Designing a minibinder for a Montyvirus halobacterial output domain-containing protein

A tryptophan on a strand of the target, the Halobacterial output domain-containing protein from Montyvirus, is the landmark of this site. Around it lie an arginine, a patch of aliphatic side chains and a helix bearing acidic residues.

Target sequence: MNYTVTYYPPADADGQPFESRPVPTLDDALDIVMDDCERESVGITGIEREVDPETRNVHWGVVCDDGASYVIVKL

Starting binder, 80 residues: SREREREILDTLSNFVYTLVESEEKAEEAVREARAALRAAPEISPEAAIAIFGSIDPERFGVDEEEHNFRHRLLKEVLNQ

Folding the sequences together gives this model.
Amino acid sequence: MNYTVTYYPPADADGQPFESRPVPTLDDALDIVMDDCERESVGITGIEREVDPETRNVHWGVVCDDGASYVIVKL
Amino acid sequence: SREREREILDTLSNFVYTLVESEEKAEEAVREARAALRAAPEISPEAAIAIFGSIDPERFGVDEEEHNFRHRLLKEVLNQ
Repeated sequence: MNYTVTYYPPADADGQPFESRPVPTLDDALDIVMDDCERESVGITGIEREVDPETRNVHWGVVCDDGASYVIVKL
Repeated sequence: SREREREILDTLSNFVYTLVESEEKAEEAVREARAALRAAPEISPEAAIAIFGSIDPERFGVDEEEHNFRHRLLKEVLNQ
């Protein structure tokens, strides 16, 4: 089973979303998020869970204190 | 401090609420988690993390992998 992580910069920042390579576990996906946050010196403030009603894909939105977010999608 | 204690309570509530798909069950889980934290000897990150970890995923129809994921994330959020 595979997960992907997509980084979304803050709404008012210049930049484009970046998508990770697939990883086999949620722990691996969380490692990607945490490594990125440490590198950028950004704190994590919360989490949101979402299920796409059409695809039934589960999304985890990790919310950061700079307004950025990471979306983890279960493939 | 009171601000820190409020932050810890609110963070635990957020992680518990978003764990459970059913709104009714999520509200129940949040009430129980907040009550347990308020009853703890100290409102601390360690207490909140322990309370979250003690949530029985089967009781609330929650995936064990998702529970473990949020437990790990909660540790990162509360310890920094």

All structures here are modelled, and every effect on binding is a computed judgment of the predicted interface rather than a measurement. Each candidate is a mutant of the incumbent, the best binder so far, and is compared with it.

R72H is predicted to be severely damaging. In the starting binder, R72 on helix 4 forms salt bridges with target D27 and D31, hydrogen-bonds to the D27 backbone and rests against L30. Histidine is shorter and mostly uncharged, so it probably cannot serve these aspartates, although the mutant yields no reliable pose to inspect.

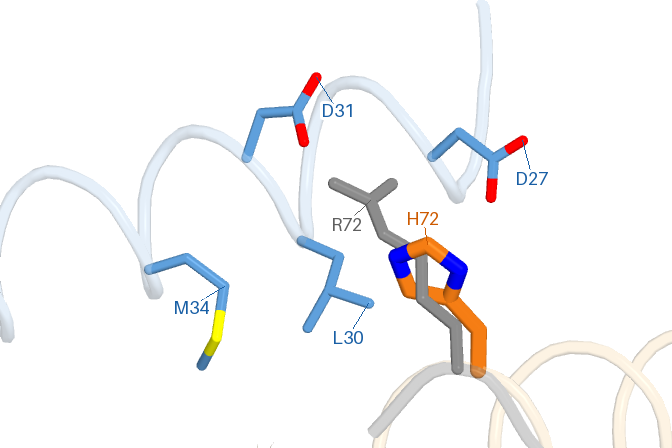
R72H near target D27, L30 and D31, with the old side chain gray, the new one orange and target residues blue. These views use one predicted model apiece and draw its polar contacts as dashes; the text counts only contacts that most of the models share.

E76R brings a predicted gain and becomes the incumbent. This helix 4 position still lies against target M34, but arginine can also donate a hydrogen bond to that residue's backbone. Binder N14 meanwhile picks up a hydrogen bond to the backbone of target I47, and either addition may help.

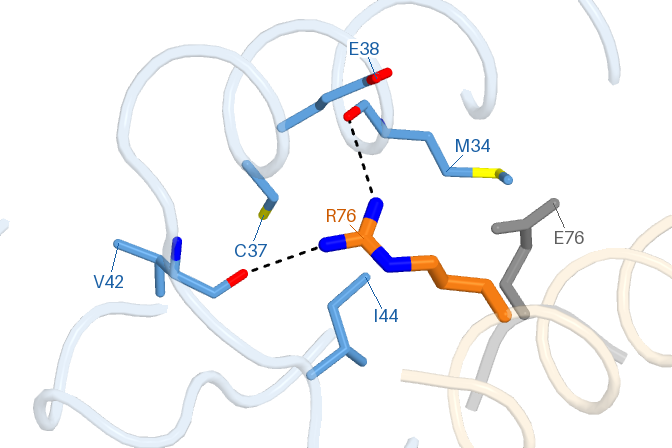
E76R with target M34, C37, E38, V42 and I44.

R38E+F69L+R70F is predicted to strengthen binding greatly, and all three mutations are carried forward. On helix 4, binder R70 holds a positive charge near target R49; phenylalanine removes it, keeps the contact with target I47 and adds W60. Binder L69 covers target L26, L30, I47 and W60 as F69 does, giving up I72. Position 38, on helix 2, has no lasting target contact in either form. Trading repulsion for nonpolar packing is a plausible explanation, but no mutation is isolated.

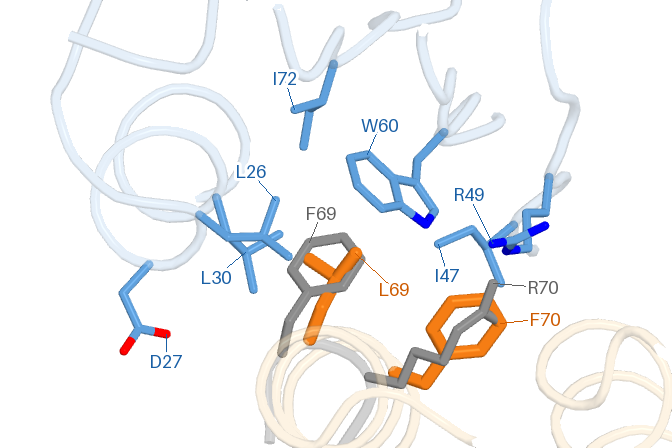
F69L and R70F among target L26, L30, I47, R49, W60 and I72.

With L73P, predicted affinity is lower. Binder L73 sits in a hydrophobic patch of target L30, M34, I44, I47 and V62, whereas proline only grazes L30 and M34. Proline may also distort helix 4, which would fit binder E65 losing its hold on target Y3 and L26.

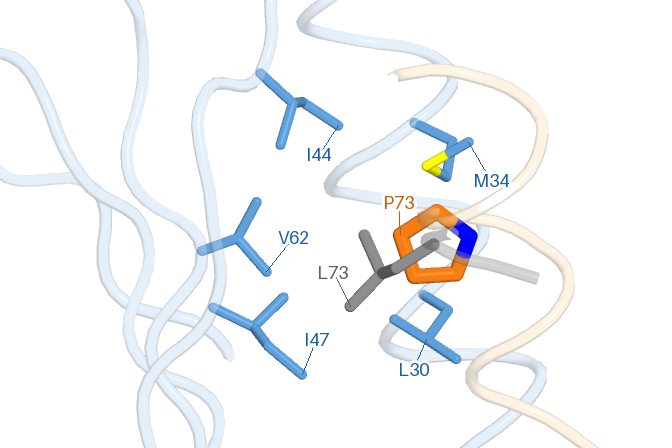
L73P with target L30, M34, I44, I47 and V62.

E66W is strongly disfavored by the calculation. Binder E66, on helix 4, forms a salt bridge with target R49 and a hydrogen bond with W60. Tryptophan instead lies against target L26, W60 and I72, and binder E21 also loses its salt bridge to R49. The added nonpolar surface apparently cannot replace the charge pairing.

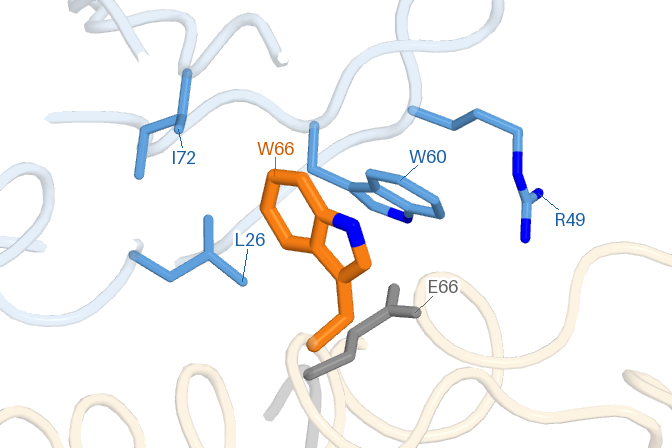
E66W with target L26, R49, W60 and I72.

F15K gives a large predicted loss. From helix 1, binder F15 covers target G46 and I47, while lysine reaches only I47. Binder T18 also leaves target E48, and binder L73 leaves target V62. A flexible, charged side chain probably suits this nonpolar stretch of strand less well than a flat ring.

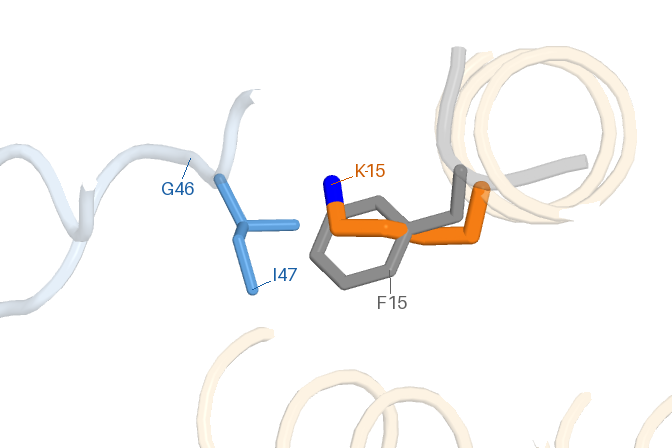
F15K with target G46 and I47.

E21I+E65D+R72K is predicted to weaken binding sharply. In a binder loop, I21 still touches target R49 but cannot pair with its charge. On helix 4, the shorter D65 loses the hydrogen bond to target Y3 and scarcely reaches L26. Binder K72 retains the salt bridges to target D27 and D31, which suggests that the lost glutamates matter, though the three effects cannot be separated.

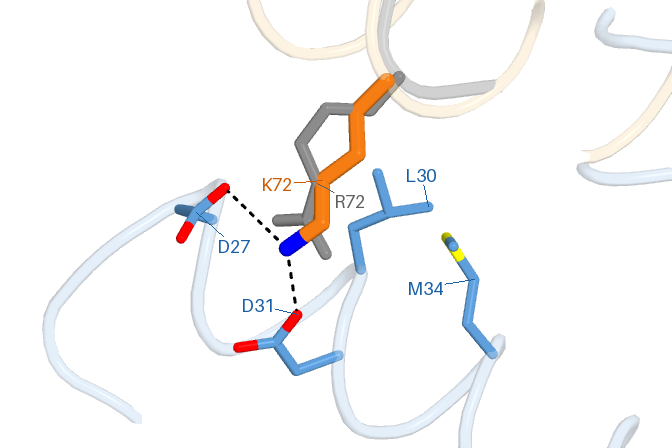
R72K with target D27, L30, D31 and M34.

For F70M+L73I+Q80L, predicted affinity is much lower. Binder M70 loses target W60, and binder I73 keeps only L30 and I47 of the target's hydrophobic patch. The binder's terminal Q80 lies against target G43 and I44 and hydrogen-bonds to the I44 backbone, while leucine finds no stable partner. All the replacements are hydrophobic, so shape and hydrogen bonding seem to count too.

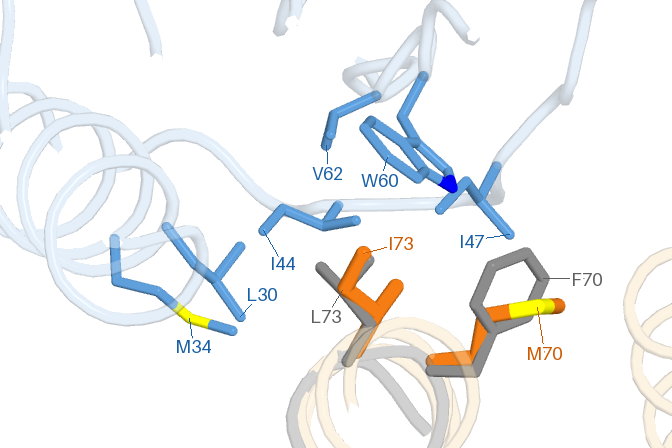
L73I and F70M with target L30, M34, I44, I47, W60 and V62.

Y17E is predicted to be tolerated, with no real change, so the incumbent stays. Neither tyrosine nor glutamate at this helix 1 position engages the target consistently, which probably explains the indifference to a new charge.

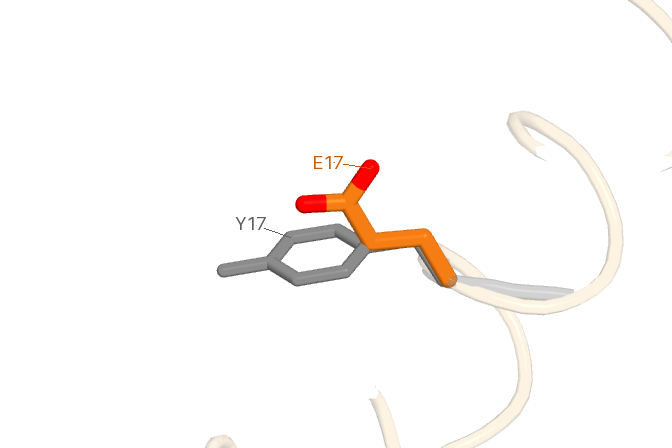
Y17E, with no target residue near enough to draw.

R6E leaves predicted affinity about the same and is not kept. This helix 1 position has no persistent target contact before or after, so reversing its charge has no evident pairing to disturb across the interface.

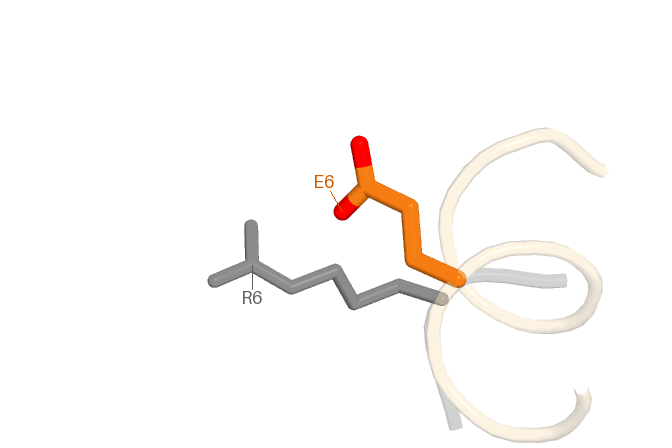
R6E, with no target residue within drawing range.

T18A+R72K+Q80R is predicted to be highly damaging. On helix 1, binder T18 touches target E48 and R49, whereas alanine touches I47. Binder K72 holds only the salt bridge to target D27, losing D31 and L30. Binder R80 merely brushes the target loop from V42 to I44, and binder R76 loses its grip on that loop as well. The cost may be spread across these sites.

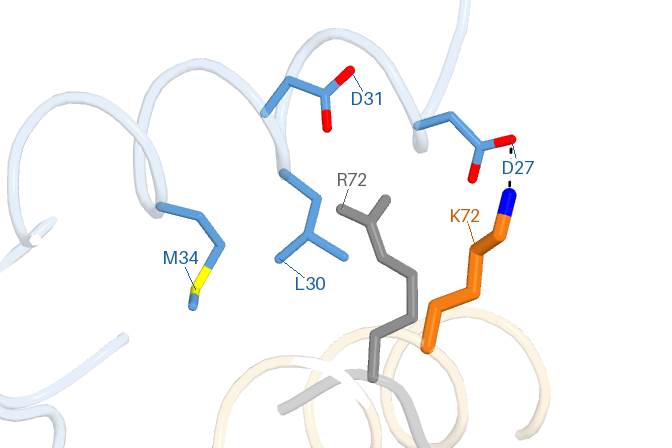
R72K beside target D27, L30, D31 and M34.

The calculation heavily disfavors F15Q+F70A+Q80W. In the incumbent, these binder positions cover target G46 and I47, I47 and W60, and G43 and I44, respectively. The mutant cannot be placed with confidence, so its contacts are unknown. Stripping both aromatic rings from around target I47 is a possible cause.

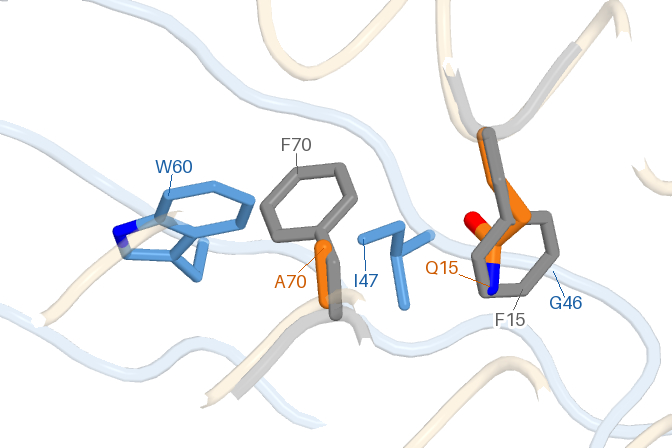
F15Q and F70A with target G46, I47 and W60.

L69A is predicted to be roughly neutral, and the incumbent keeps leucine. Alanine retains target L26 but gives up L30, I47 and W60, so the local contacts do not explain the result. New hydrogen bonds from binder N14 and T18 to the target I47 backbone might compensate. Binder E66 loses its hydrogen bond to target W60 here but keeps its salt bridge to R49.

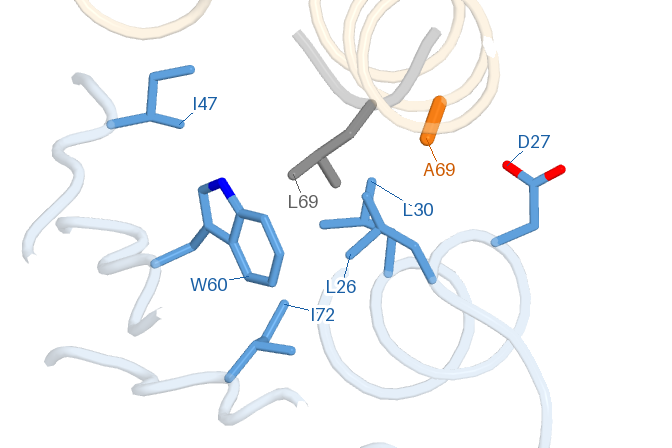
L69A with target L26, L30, I47 and W60.

E66V produces a predicted loss. Valine still touches target W60 but can neither hydrogen-bond to it nor pair with R49, and neighboring binder E65 loses its bond to target Y3. As with tryptophan, nonpolar contact seems a poor substitute for the carboxylate.

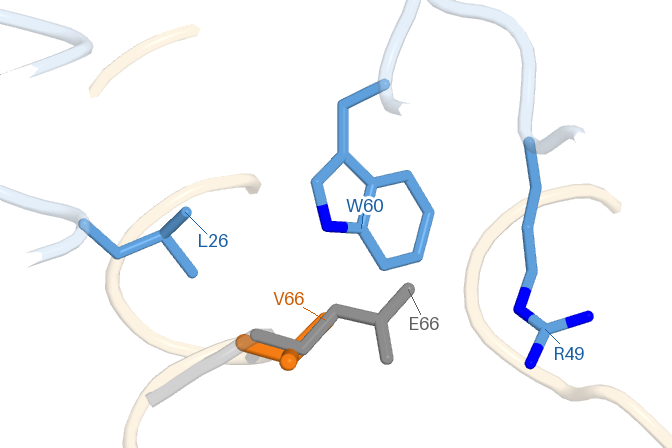
E66V with target L26, R49 and W60.

E21W+E65F+R76L lowers predicted affinity substantially. Binder W21 lies against target R49 and V51, binder F65 against target Y3, W60 and K74, and binder L76 against target L30 and M34. In exchange, these positions lose the salt bridge to target R49 and the hydrogen bonds to Y3 and the V42 backbone. Taken together, the mutations suggest that the rim of the site prefers polar partners.

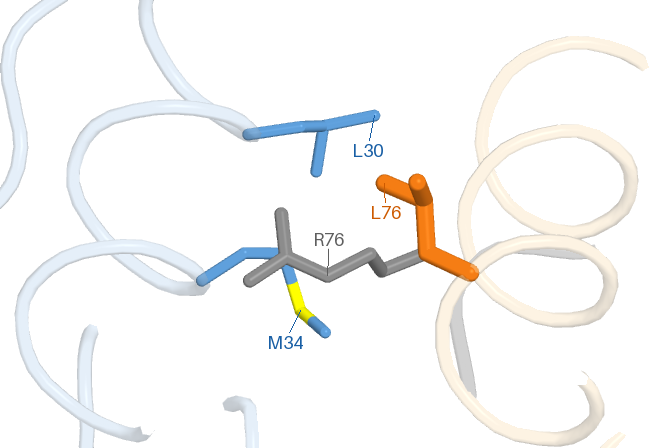
R76L with target L30 and M34, the old binder superimposed on the new pose.

T18D+R72K+Q80L is predicted to weaken binding greatly. Binder D18 makes only glancing contact with target I47 and R49, and its charge may sit poorly near target E48. Binder K72 keeps target D27 and L30 but misses D31, while binder L80 lets go of the target loop. Any of these could contribute.

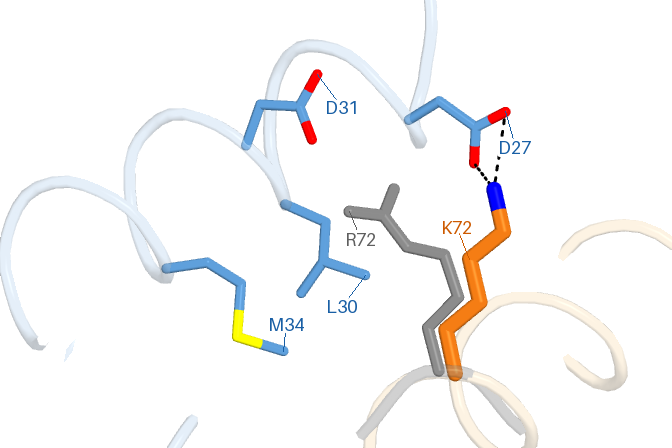
R72K near target D27, L30, D31 and M34.

Y17L makes little difference to predicted binding and is not adopted. Like tyrosine and glutamate, leucine here has no regular contact with the target. Binder F15 slips off target G46, suggesting that this particular contact is dispensable.

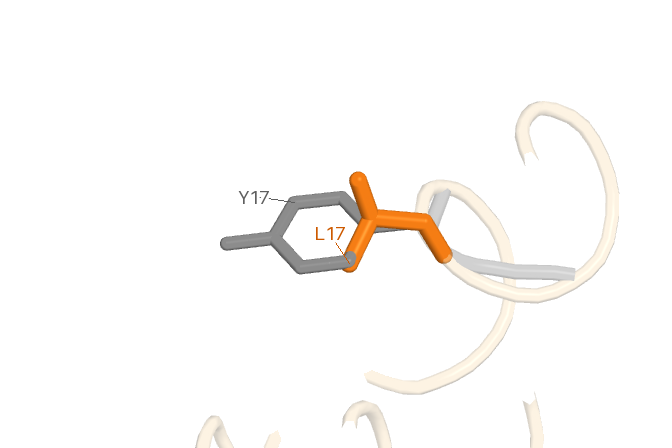
Y17L, with no target residue close enough to show.

E66N comes with a large predicted loss. Asparagine is polar but shorter and uncharged; it only skims target L26 and W60 and leaves R49, while binder E65 disengages from target Y3 and L26. Tryptophan, valine and asparagine all forfeit the salt bridge from position 66, making it the likely common cause, though the contacts do not clearly explain why valine costs less.

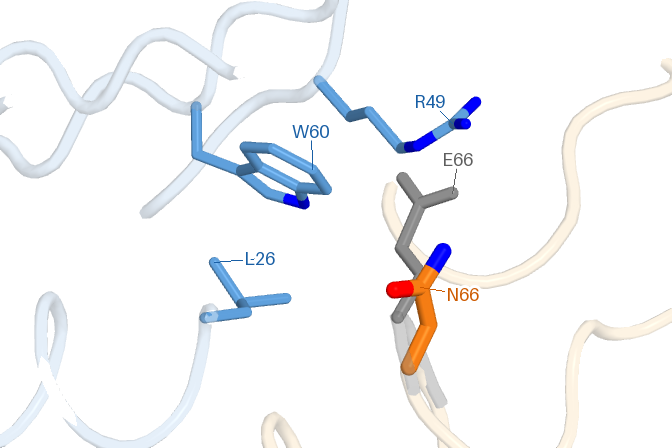
E66N with target L26, R49 and W60.

The best design overall is R38E+F69L+R70F+E76R. Its predicted affinity is much higher than that of the starting binder, and its interface is modelled with confidence.

Final sequence: SREREREILDTLSNFVYTLVESEEKAEEAVREARAALEAAPEISPEAAIAIFGSIDPERFGVDEEEHNLFHRLLKRVLNQ

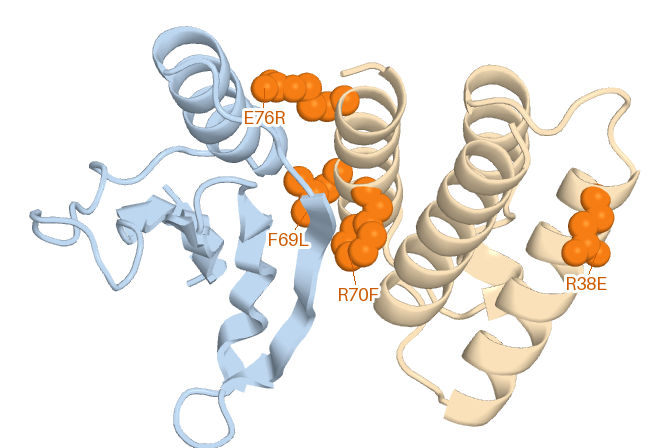
The final complex, with the target pale blue, the binder pale orange and side chains that differ from the start as orange spheres.

The predictions favor a binder whose helix 4 lays a hydrophobic face on the target, supported by helix 1. At the center, they favor leucine at binder position 73 for the patch around target L30, I44 and I47, with phenylalanines at 15 and 70 over target I47 and, for F70, W60. Around that center, they favor glutamate at binder position 66 for target R49, arginine at 72 for target D27 and D31, and arginine at 76 for target M34 and the nearby backbone. Binder T18, E21, E65 and Q80 also appear worth keeping, although, like F70 and the preference for arginine over lysine at 72, they are judged only through combined mutations.

Binder positions 6 and 17 tolerate the substitutions tried, and 69 accepts alanine. The calculations argue against proline at 73, lysine at 15, histidine at 72 and trading the rim's salt bridges and hydrogen bonds for hydrophobic bulk, and probably also against a positive charge beside target R49.